The target is a BrnT family toxin from the Terrabacteria group.

Target sequence: MRYNFDWDPAKEKRNIRKHKLAFRQAATIFRDPDQISVYDEDHSENEDRWITIGIDRGGILRVVVHTFEQVDDNVCEIRIISARKATDSESNQYREKII

Starting antibody Fv, with heavy chain (HC) and light chain (LC) each numbered sequentially: VH: EVKLVESGPELKKPGETVKISCKASGFTSTDFTNNWVKQAPGKGLKWMGWIKIATGKPTYADDFKGRFAFSLETSASTAYLQINNLKNEDTATYFCARYLNVVRSLVYWGQGTTLTVSS VL: DIVMTQAPATLSVTPGDRVSLSCRASQSVNGMLYWYQQKSHESPRLLLKYGKKLESGIPSRFSGSGSGSDFTLTINSVEPEDVGMYYCQNLYYLPYTFGGGTKLEIK

Folding the sequences together gives this model.
Amino acid sequence: MRYNFDWDPAKEKRNIRKHKLAFRQAATIFRDPDQISVYDEDHSENEDRWITIGIDRGGILRVVVHTFEQVDDNVCEIRIISARKATDSESNQYREKII
Amino acid sequence: EVKLVESGPELKKPGETVKISCKASGFTSTDFTNNWVKQAPGKGLKWMGWIKIATGKPTYADDFKGRFAFSLETSASTAYLQINNLKNEDTATYFCARYLNVVRSLVYWGQGTTLTVSS
Amino acid sequence: DIVMTQAPATLSVTPGDRVSLSCRASQSVNGMLYWYQQKSHESPRLLLKYGKKLESGIPSRFSGSGSGSDFTLTINSVEPEDVGMYYCQNLYYLPYTFGGGTKLEIK
Repeated sequence: MRYNFDWDPAKEKRNIRKHKLAFRQAATIFRDPDQISVYDEDHSENEDRWITIGIDRGGILRVVVHTFEQVDDNVCEIRIISARKATDSESNQYREKII
Repeated sequence: EVKLVESGPELKKPGETVKISCKASGFTSTDFTNNWVKQAPGKGLKWMGWIKIATGKPTYADDFKGRFAFSLETSASTAYLQINNLKNEDTATYFCARYLNVVRSLVYWGQGTTLTVSS
Repeated sequence: DIVMTQAPATLSVTPGDRVSLSCRASQSVNGMLYWYQQKSHESPRLLLKYGKKLESGIPSRFSGSGSGSDFTLTINSVEPEDVGMYYCQNLYYLPYTFGGGTKLEIK
């Protein structure tokens, strides 16, 4: 599976200011075999959005809001909208696989 | 073409062991879970658990902790379901299914393996 | 464990009817709900993801609605080929339980 990542550069700049996290770093969570994704019902009126929690390449648990589109059997497109460090509550849920 | 092919029908006696295989072809990554689903004759689908292809780590639903074991071939293309100390209630069709880790967007099913356990 | 309750158990219809199948979870599954069709002696076929997203290759007469804990599968105009079992599945909480199924049959 090949993942093509994209994002709005202005949103990334705001995310870096607020969370000290570049979207390129956040994108590495999609290789976490223990990642958990949920459909974001509250924010999916105009486009389908998901919230994914996973450990990034640096070993930090992140929460990423993103879109997803399957282009074909081997290629997905993911647009990252926001990313942050998981809270203690979210870390407990990830550890216990309860999201 | 992405495809899951399960091993053929099994006829067993109580107390015996069976090992059902699920061979994946056309998969280009380990970003999947291999799920096992039981369907007793005339009954619904029952999720048994999964094994993560990337790590080989199994997770079992409570009713399947004990006599049931999920494993992967070293080459990672084949997943196994082993059932020890077979009972008549293990008579069922066993499906394997692979779900993509990311948003579970892709789901592939094997054709099912029929197991009959009778004395 | 989340209990997934499907109703009705059996639905007898005439071709062309609009029908609705219910799936209720014992607690919210936050949109992580899949619908499957299973014809006799076949593996399950994925119809809808996330409660409402139509899978590629599935006819548009199938649609899904609902959120949280209450979900509905609708077939706008039933065709004879739609006969079979329909299952919902929770994909939010482990274990990923299925509902008991709804049998769709033609009168």

All structures and outcomes here are computed predictions, and none has been measured.

## Round 1: HC D31Y

HC Asp31, in CDR-H1, packs and hydrogen-bonds with target Tyr3 and forms a salt bridge with target Arg31. Placed in the starting design, D31Y is predicted to be highly unfavorable to binding. The tyrosine rests against both residues but keeps neither polar bond, so its added bulk is probably a poor trade for the carboxylate.

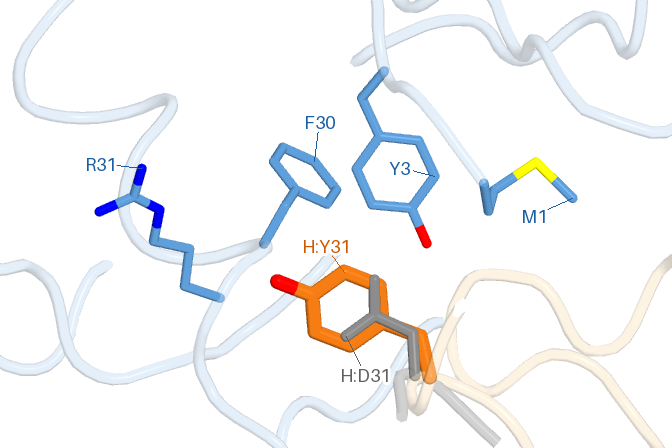
HC D31Y near target Tyr3 and Arg31, with the old side chain gray, the new one orange and target residues blue. Each close-up shows one of several predicted models, with close polar atoms joined by dashes; some don't hold up in repeat predictions, and the text doesn't count them.

## Round 2: LC N30L

LC Asn30, in CDR-L1, only grazes target Tyr39 and Glu41. With N30L, the binder is expected to bind more tightly, and the swap is carried forward. Leucine packs against target Val38 and makes a backbone-to-backbone hydrogen bond with Tyr39, while LC Tyr92 gains contact with target Ile36. A nonpolar side chain likely settles the loop against this stretch of the target.

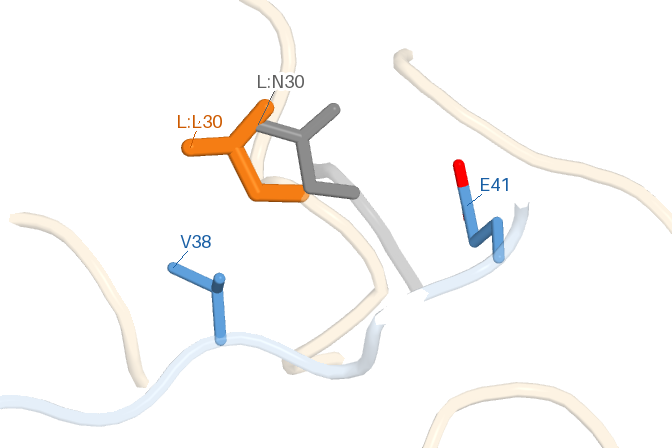
LC N30L with target Val38 and Glu41.

## Round 3: LC K52P

LC Lys52, in CDR-L2, lies against target Tyr39. Introducing K52P into the best design so far sharply decreases its predicted affinity. Proline makes no lasting target contact, and the backbone bond from LC Leu30 to Tyr39 disappears. Proline lacks lysine's reach, and its rigid ring may also distort the loop.

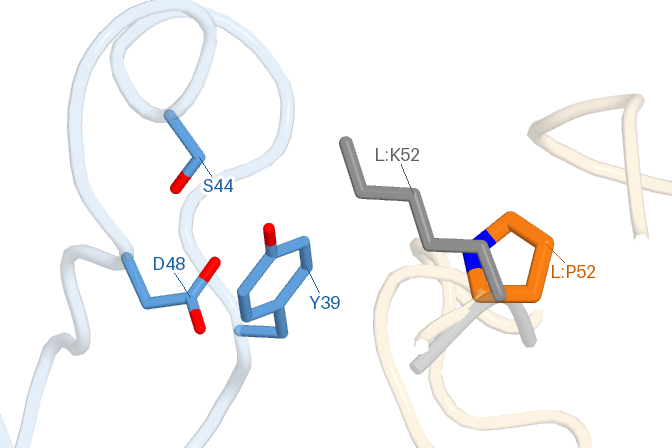
LC K52P with target Tyr39, Ser44 and Asp48.

## Round 4: LC M32I

LC Met32, in CDR-L1, packs against target Ser37 and Val38. The M32I variant shows greatly reduced binding in the model. Isoleucine touches target Trp50 instead, and both LC Leu30 and LC Lys52 lose their hold on target Tyr39. Although both side chains are hydrophobic, flexible methionine probably fits where a residue branched near the backbone cannot.

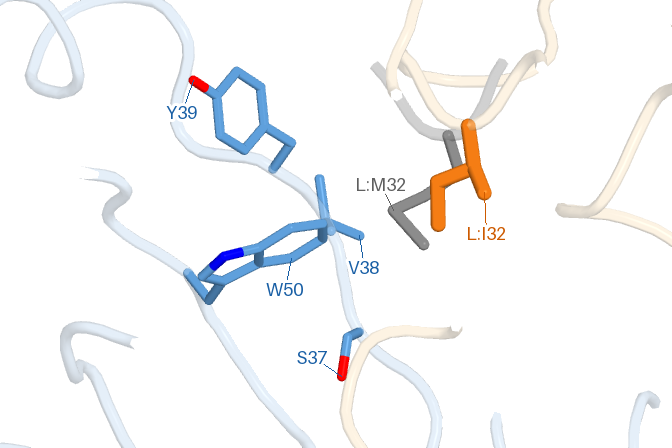
LC M32I with target Ser37, Val38, Tyr39 and Trp50.

## Round 5: LC Y50F

LC Tyr50, in CDR-L2, sits against the rings of target Tyr39 and Trp50. Judged against the best design so far, the predicted effect of Y50F is a reduction in binding. Phenylalanine keeps both partners, so the contacts do not explain the loss. The missing hydroxyl may help position the ring or suit a partly solvated site.

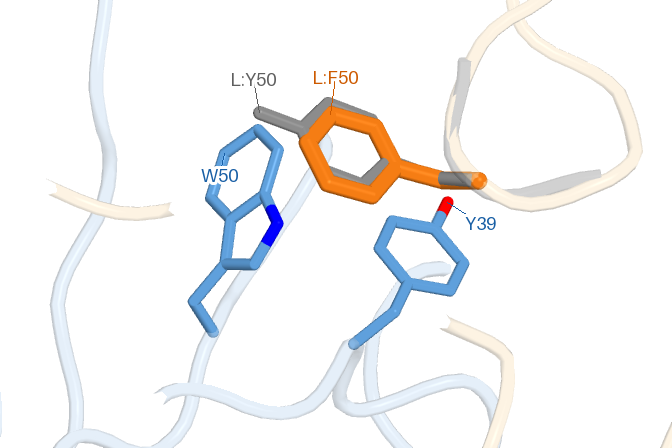
LC Y50F with target Tyr39 and Trp50.

## Round 6: HC S29E

HC Ser29, in CDR-H1, packs against target Met1 and hydrogen-bonds to its backbone. The model suggests that S29E is unfavorable to binding. Glutamate finds no stable partner, and neighboring HC Thr28 loses its hydrogen bond to target Asn74. A short hydroxyl side chain seems better suited to holding the start of the target chain.

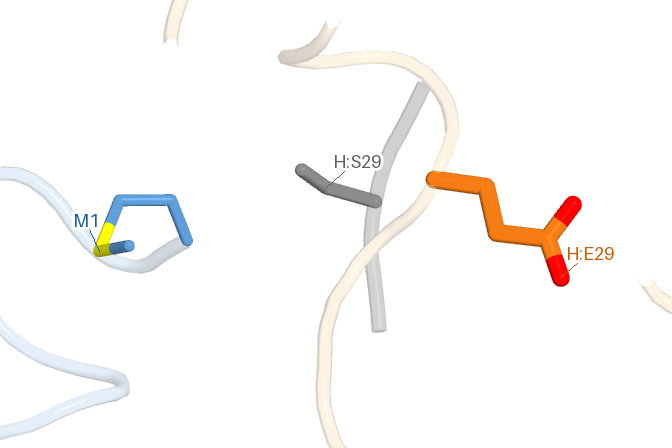
HC S29E with target Met1.

## Round 7: HC N101T

HC Asn101, in CDR-H3, brushes target Pro33 and Gln35 in the best design so far. With N101T, the binder is expected to bind less tightly. Threonine packs against Gln35, but LC Tyr92 loses target Ile36. The swap may shift how the Fv sits, costing more elsewhere than it gains locally.

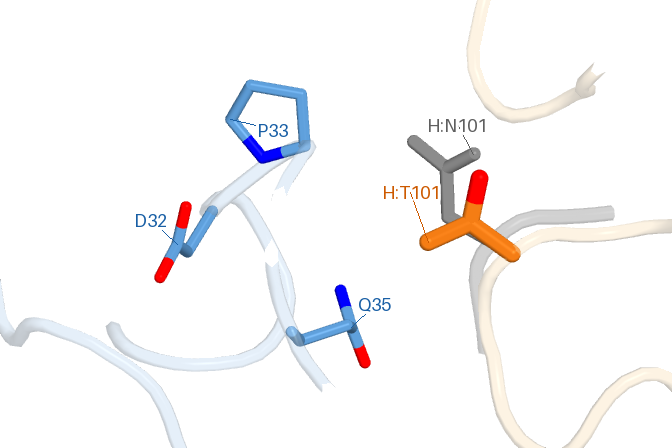
HC N101T with target Asp32, Pro33 and Gln35.

## Round 8: HC A54S

HC Ala54, in CDR-H2, makes only glancing contact with target Pro33. Introducing A54S leaves the predicted affinity about the same, and the swap is not kept. Serine touches Pro33 just as lightly, though HC Asp31 no longer packs against target Tyr3. This peripheral position appears to accept either small residue.

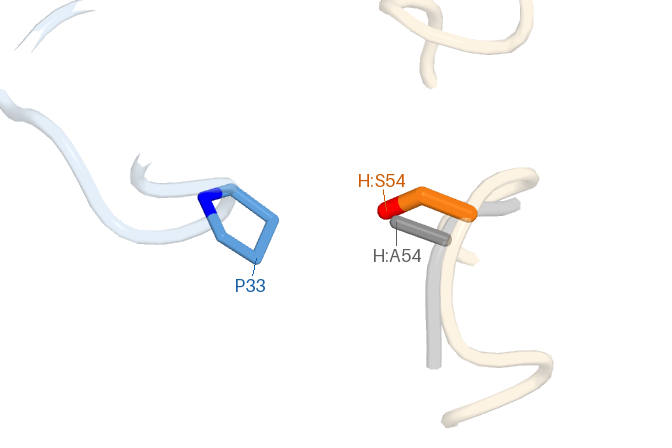
HC A54S with target Pro33.

## Round 9: HC S105T

HC Ser105, in CDR-H3, rests against target Phe68. The S105T variant shows much weaker predicted binding. Threonine still touches Phe68, and HC Lys52 and HC Val103 gain hydrogen bonds to the target, but LC Leu30 loses its backbone bond to target Tyr39. The extra methyl may crowd the loop and displace the Fv, although the contacts hardly account for so large a drop.

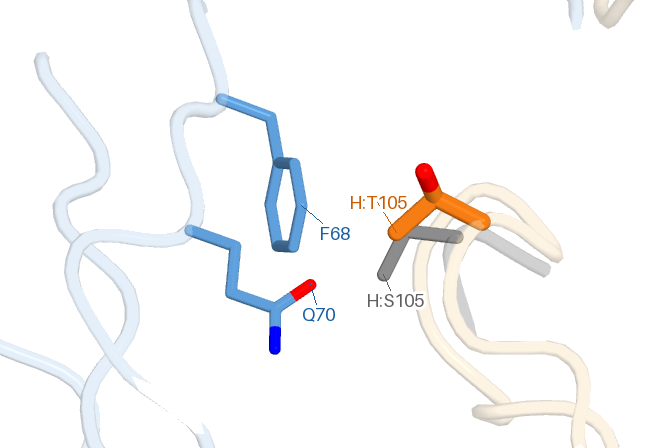
HC S105T with target Phe68 and Gln70.

## Round 10: HC S29M

HC Ser29 holds target Met1 through packing and a hydrogen bond to its backbone. The computed effect of S29M is a reduction in binding. Methionine keeps the packing but not the bond. HC Asp31 also loses its salt bridge, and LC Leu30 lets go of target Val38 and Tyr39. Since glutamate forfeits the same bond to Met1, serine's hydroxyl is probably what matters.

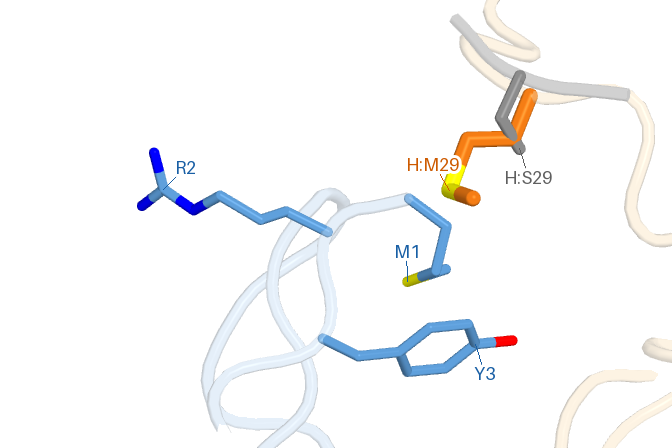
HC S29M with target Met1, Arg2 and Tyr3.

## Round 11: HC V103A

HC Val103, in CDR-H3, packs against target Ser37, Trp50 and Phe68. In the model, V103A appears unfavorable to binding. Alanine retains Trp50 and hydrogen-bonds to Ser37 through its own backbone, but no longer reaches Phe68. LC Leu30 and LC Tyr92 also lose contacts. Removing valine's methyl groups likely leaves this hydrophobic patch underfilled.

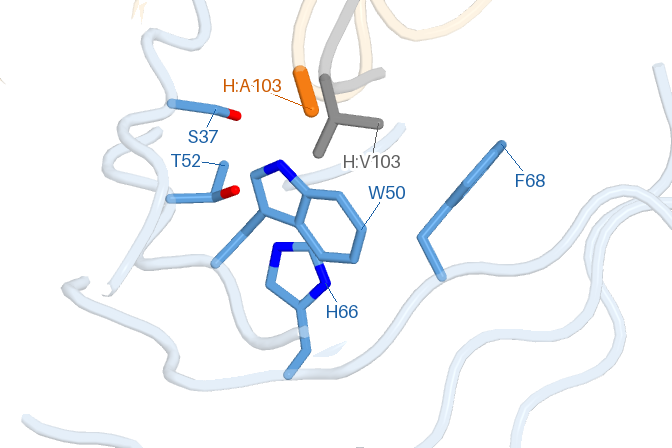
HC V103A with target Ser37, Trp50 and Phe68.

## Round 12: LC Y92M

LC Tyr92, in CDR-L3, covers target Ile36 and Val38. With Y92M, the binder is expected to bind less tightly. Methionine keeps Val38 and reaches target Lys97 but gives up Ile36, while LC Leu30 and LC Met32 lose contacts along the same stretch. A broad, flat ring probably spans this surface better than a slender chain.

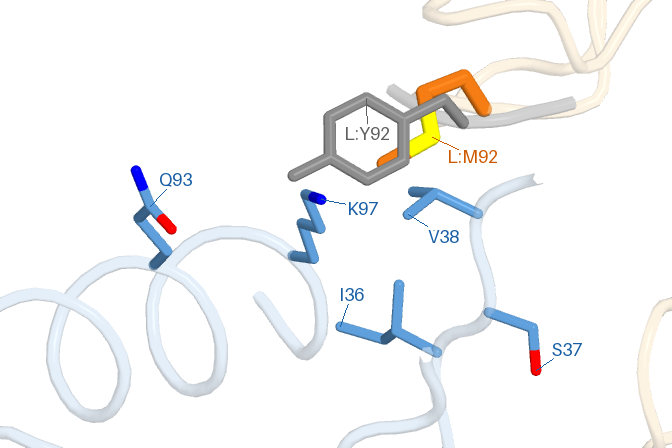
LC Y92M with target Ile36, Val38 and Lys97.

## Round 13: LC Y92L

The next swap also replaces the LC Tyr92 ring that lies on target Ile36 and Val38. Introducing Y92L decreases the predicted affinity. Leucine only skims target Ile36, Ser37, Val38 and Lys97, and the rest of the interface is unchanged. Together with methionine, it suggests that hydrophobicity cannot substitute for tyrosine's size and shape.

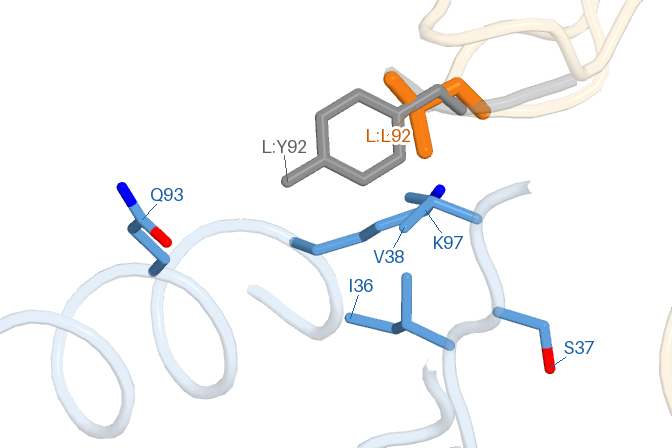
LC Y92L with target Ile36, Ser37, Val38 and Lys97.

## Round 14: LC Y50R

LC Tyr50 nestles against target Tyr39 and Trp50. The Y50R variant shows greatly reduced binding in the model. Arginine keeps both contacts and adds a salt bridge to target Asp48. However, HC Asp31 loses its own salt bridge, HC Val103 loses target Ser37, and HC Ser105 loses target Phe68. With phenylalanine also falling short, the site seems to prefer an uncharged ring bearing a hydroxyl.

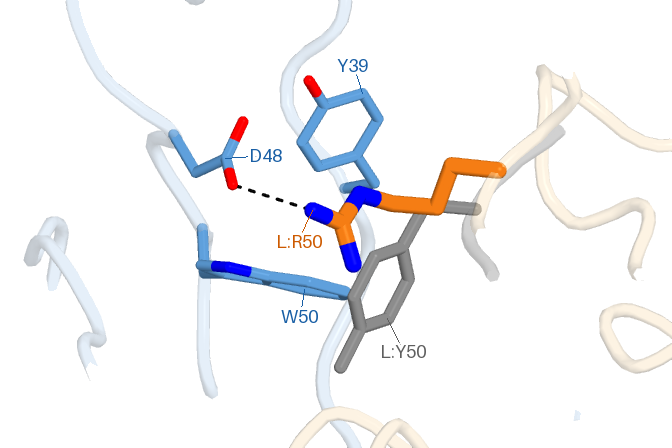
LC Y50R with target Tyr39, Asp48 and Trp50.

## Round 15: HC N101Q

HC Asn101 is only loosely in touch with target Pro33 and Gln35. Against the best design so far, the predicted effect of N101Q is a large reduction in binding. Glutamine packs against both residues and hydrogen-bonds to their backbones, yet LC Leu30, LC Met32 and LC Tyr92 all lose contacts between target Ile36 and Tyr39. As with threonine, a closer grip here may come at the light chain's expense.

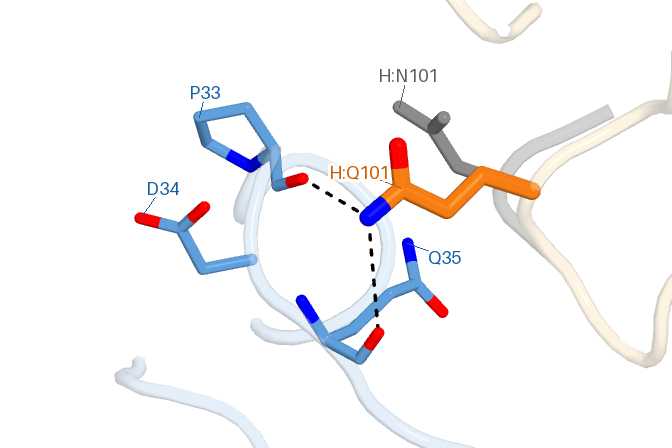
HC N101Q with target Pro33, Asp34 and Gln35.

## Round 16: LC L94I

LC Leu94, in CDR-L3, lightly touches Lys97 and Ile99 at the target's C-terminal end. The model suggests that L94I is favorable to binding, and the swap is kept. Isoleucine remains in faint contact, now also with target Ile98, and HC Arg104 gains a hydrogen bond to the backbone of target Gln35. The local contacts explain little, so the benefit may come indirectly from how the loops sit.

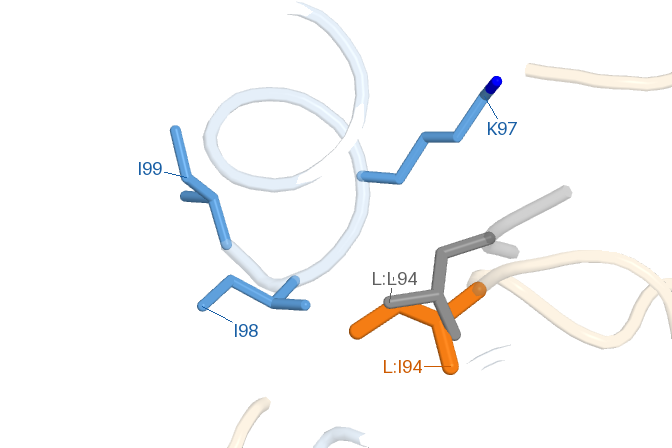
LC L94I with target Lys97, Ile98 and Ile99.

## The resulting design

The best design overall combines LC N30L and LC L94I. It is predicted to bind far better than the starting design, and its interface is modelled with confidence.

Final sequence: VH: EVKLVESGPELKKPGETVKISCKASGFTSTDFTNNWVKQAPGKGLKWMGWIKIATGKPTYADDFKGRFAFSLETSASTAYLQINNLKNEDTATYFCARYLNVVRSLVYWGQGTTLTVSS VL: DIVMTQAPATLSVTPGDRVSLSCRASQSVLGMLYWYQQKSHESPRLLLKYGKKLESGIPSRFSGSGSGSDFTLTINSVEPEDVGMYYCQNLYYIPYTFGGGTKLEIK

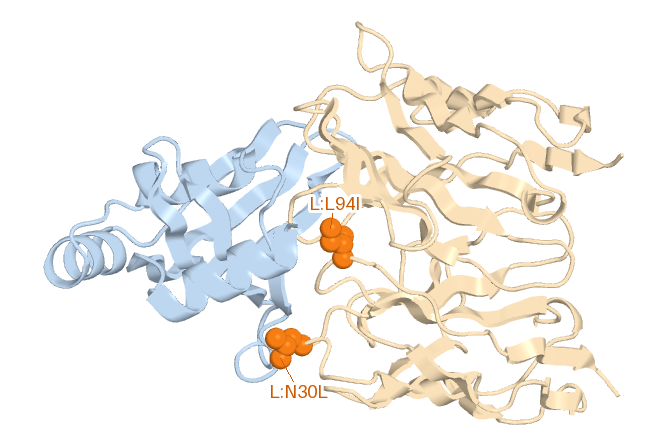
The final complex, with the target pale blue, the binder pale orange and the side chains that differ from the start as orange spheres.

The predictions favor a close fit along the target's stretch from Ile36 to Tyr39 and beside Trp50. This calls for nonpolar leucine at LC 30, flexible methionine at LC 32, tyrosines at LC 50 and LC 92, and the reach of lysine at LC 52. The backbone bond from LC Leu30 to target Tyr39 is worth protecting, since every variant that loses it is predicted to bind less well. Near the target's C-terminus, isoleucine is preferred to leucine at LC 94.

On the heavy chain, the predictions favor valine at HC 103 to fill the space by target Trp50 and Phe68, with a small serine at HC 105. HC Val102, never varied here, adds packing against target Tyr3, Phe30 and Phe68. Short polar side chains, HC Ser29 and HC Asp31, supply hydrogen bonds to target Met1 and Tyr3, while HC 54 tolerates alanine or serine.

The predictions weigh against proline at LC 52, branching near the backbone at LC 32 or HC 105, and long or bulky side chains at HC 29 or HC 31. They also disfavor extra local contacts that coincide with losses elsewhere, as with arginine at LC 50 and threonine or glutamine in place of HC Asn101.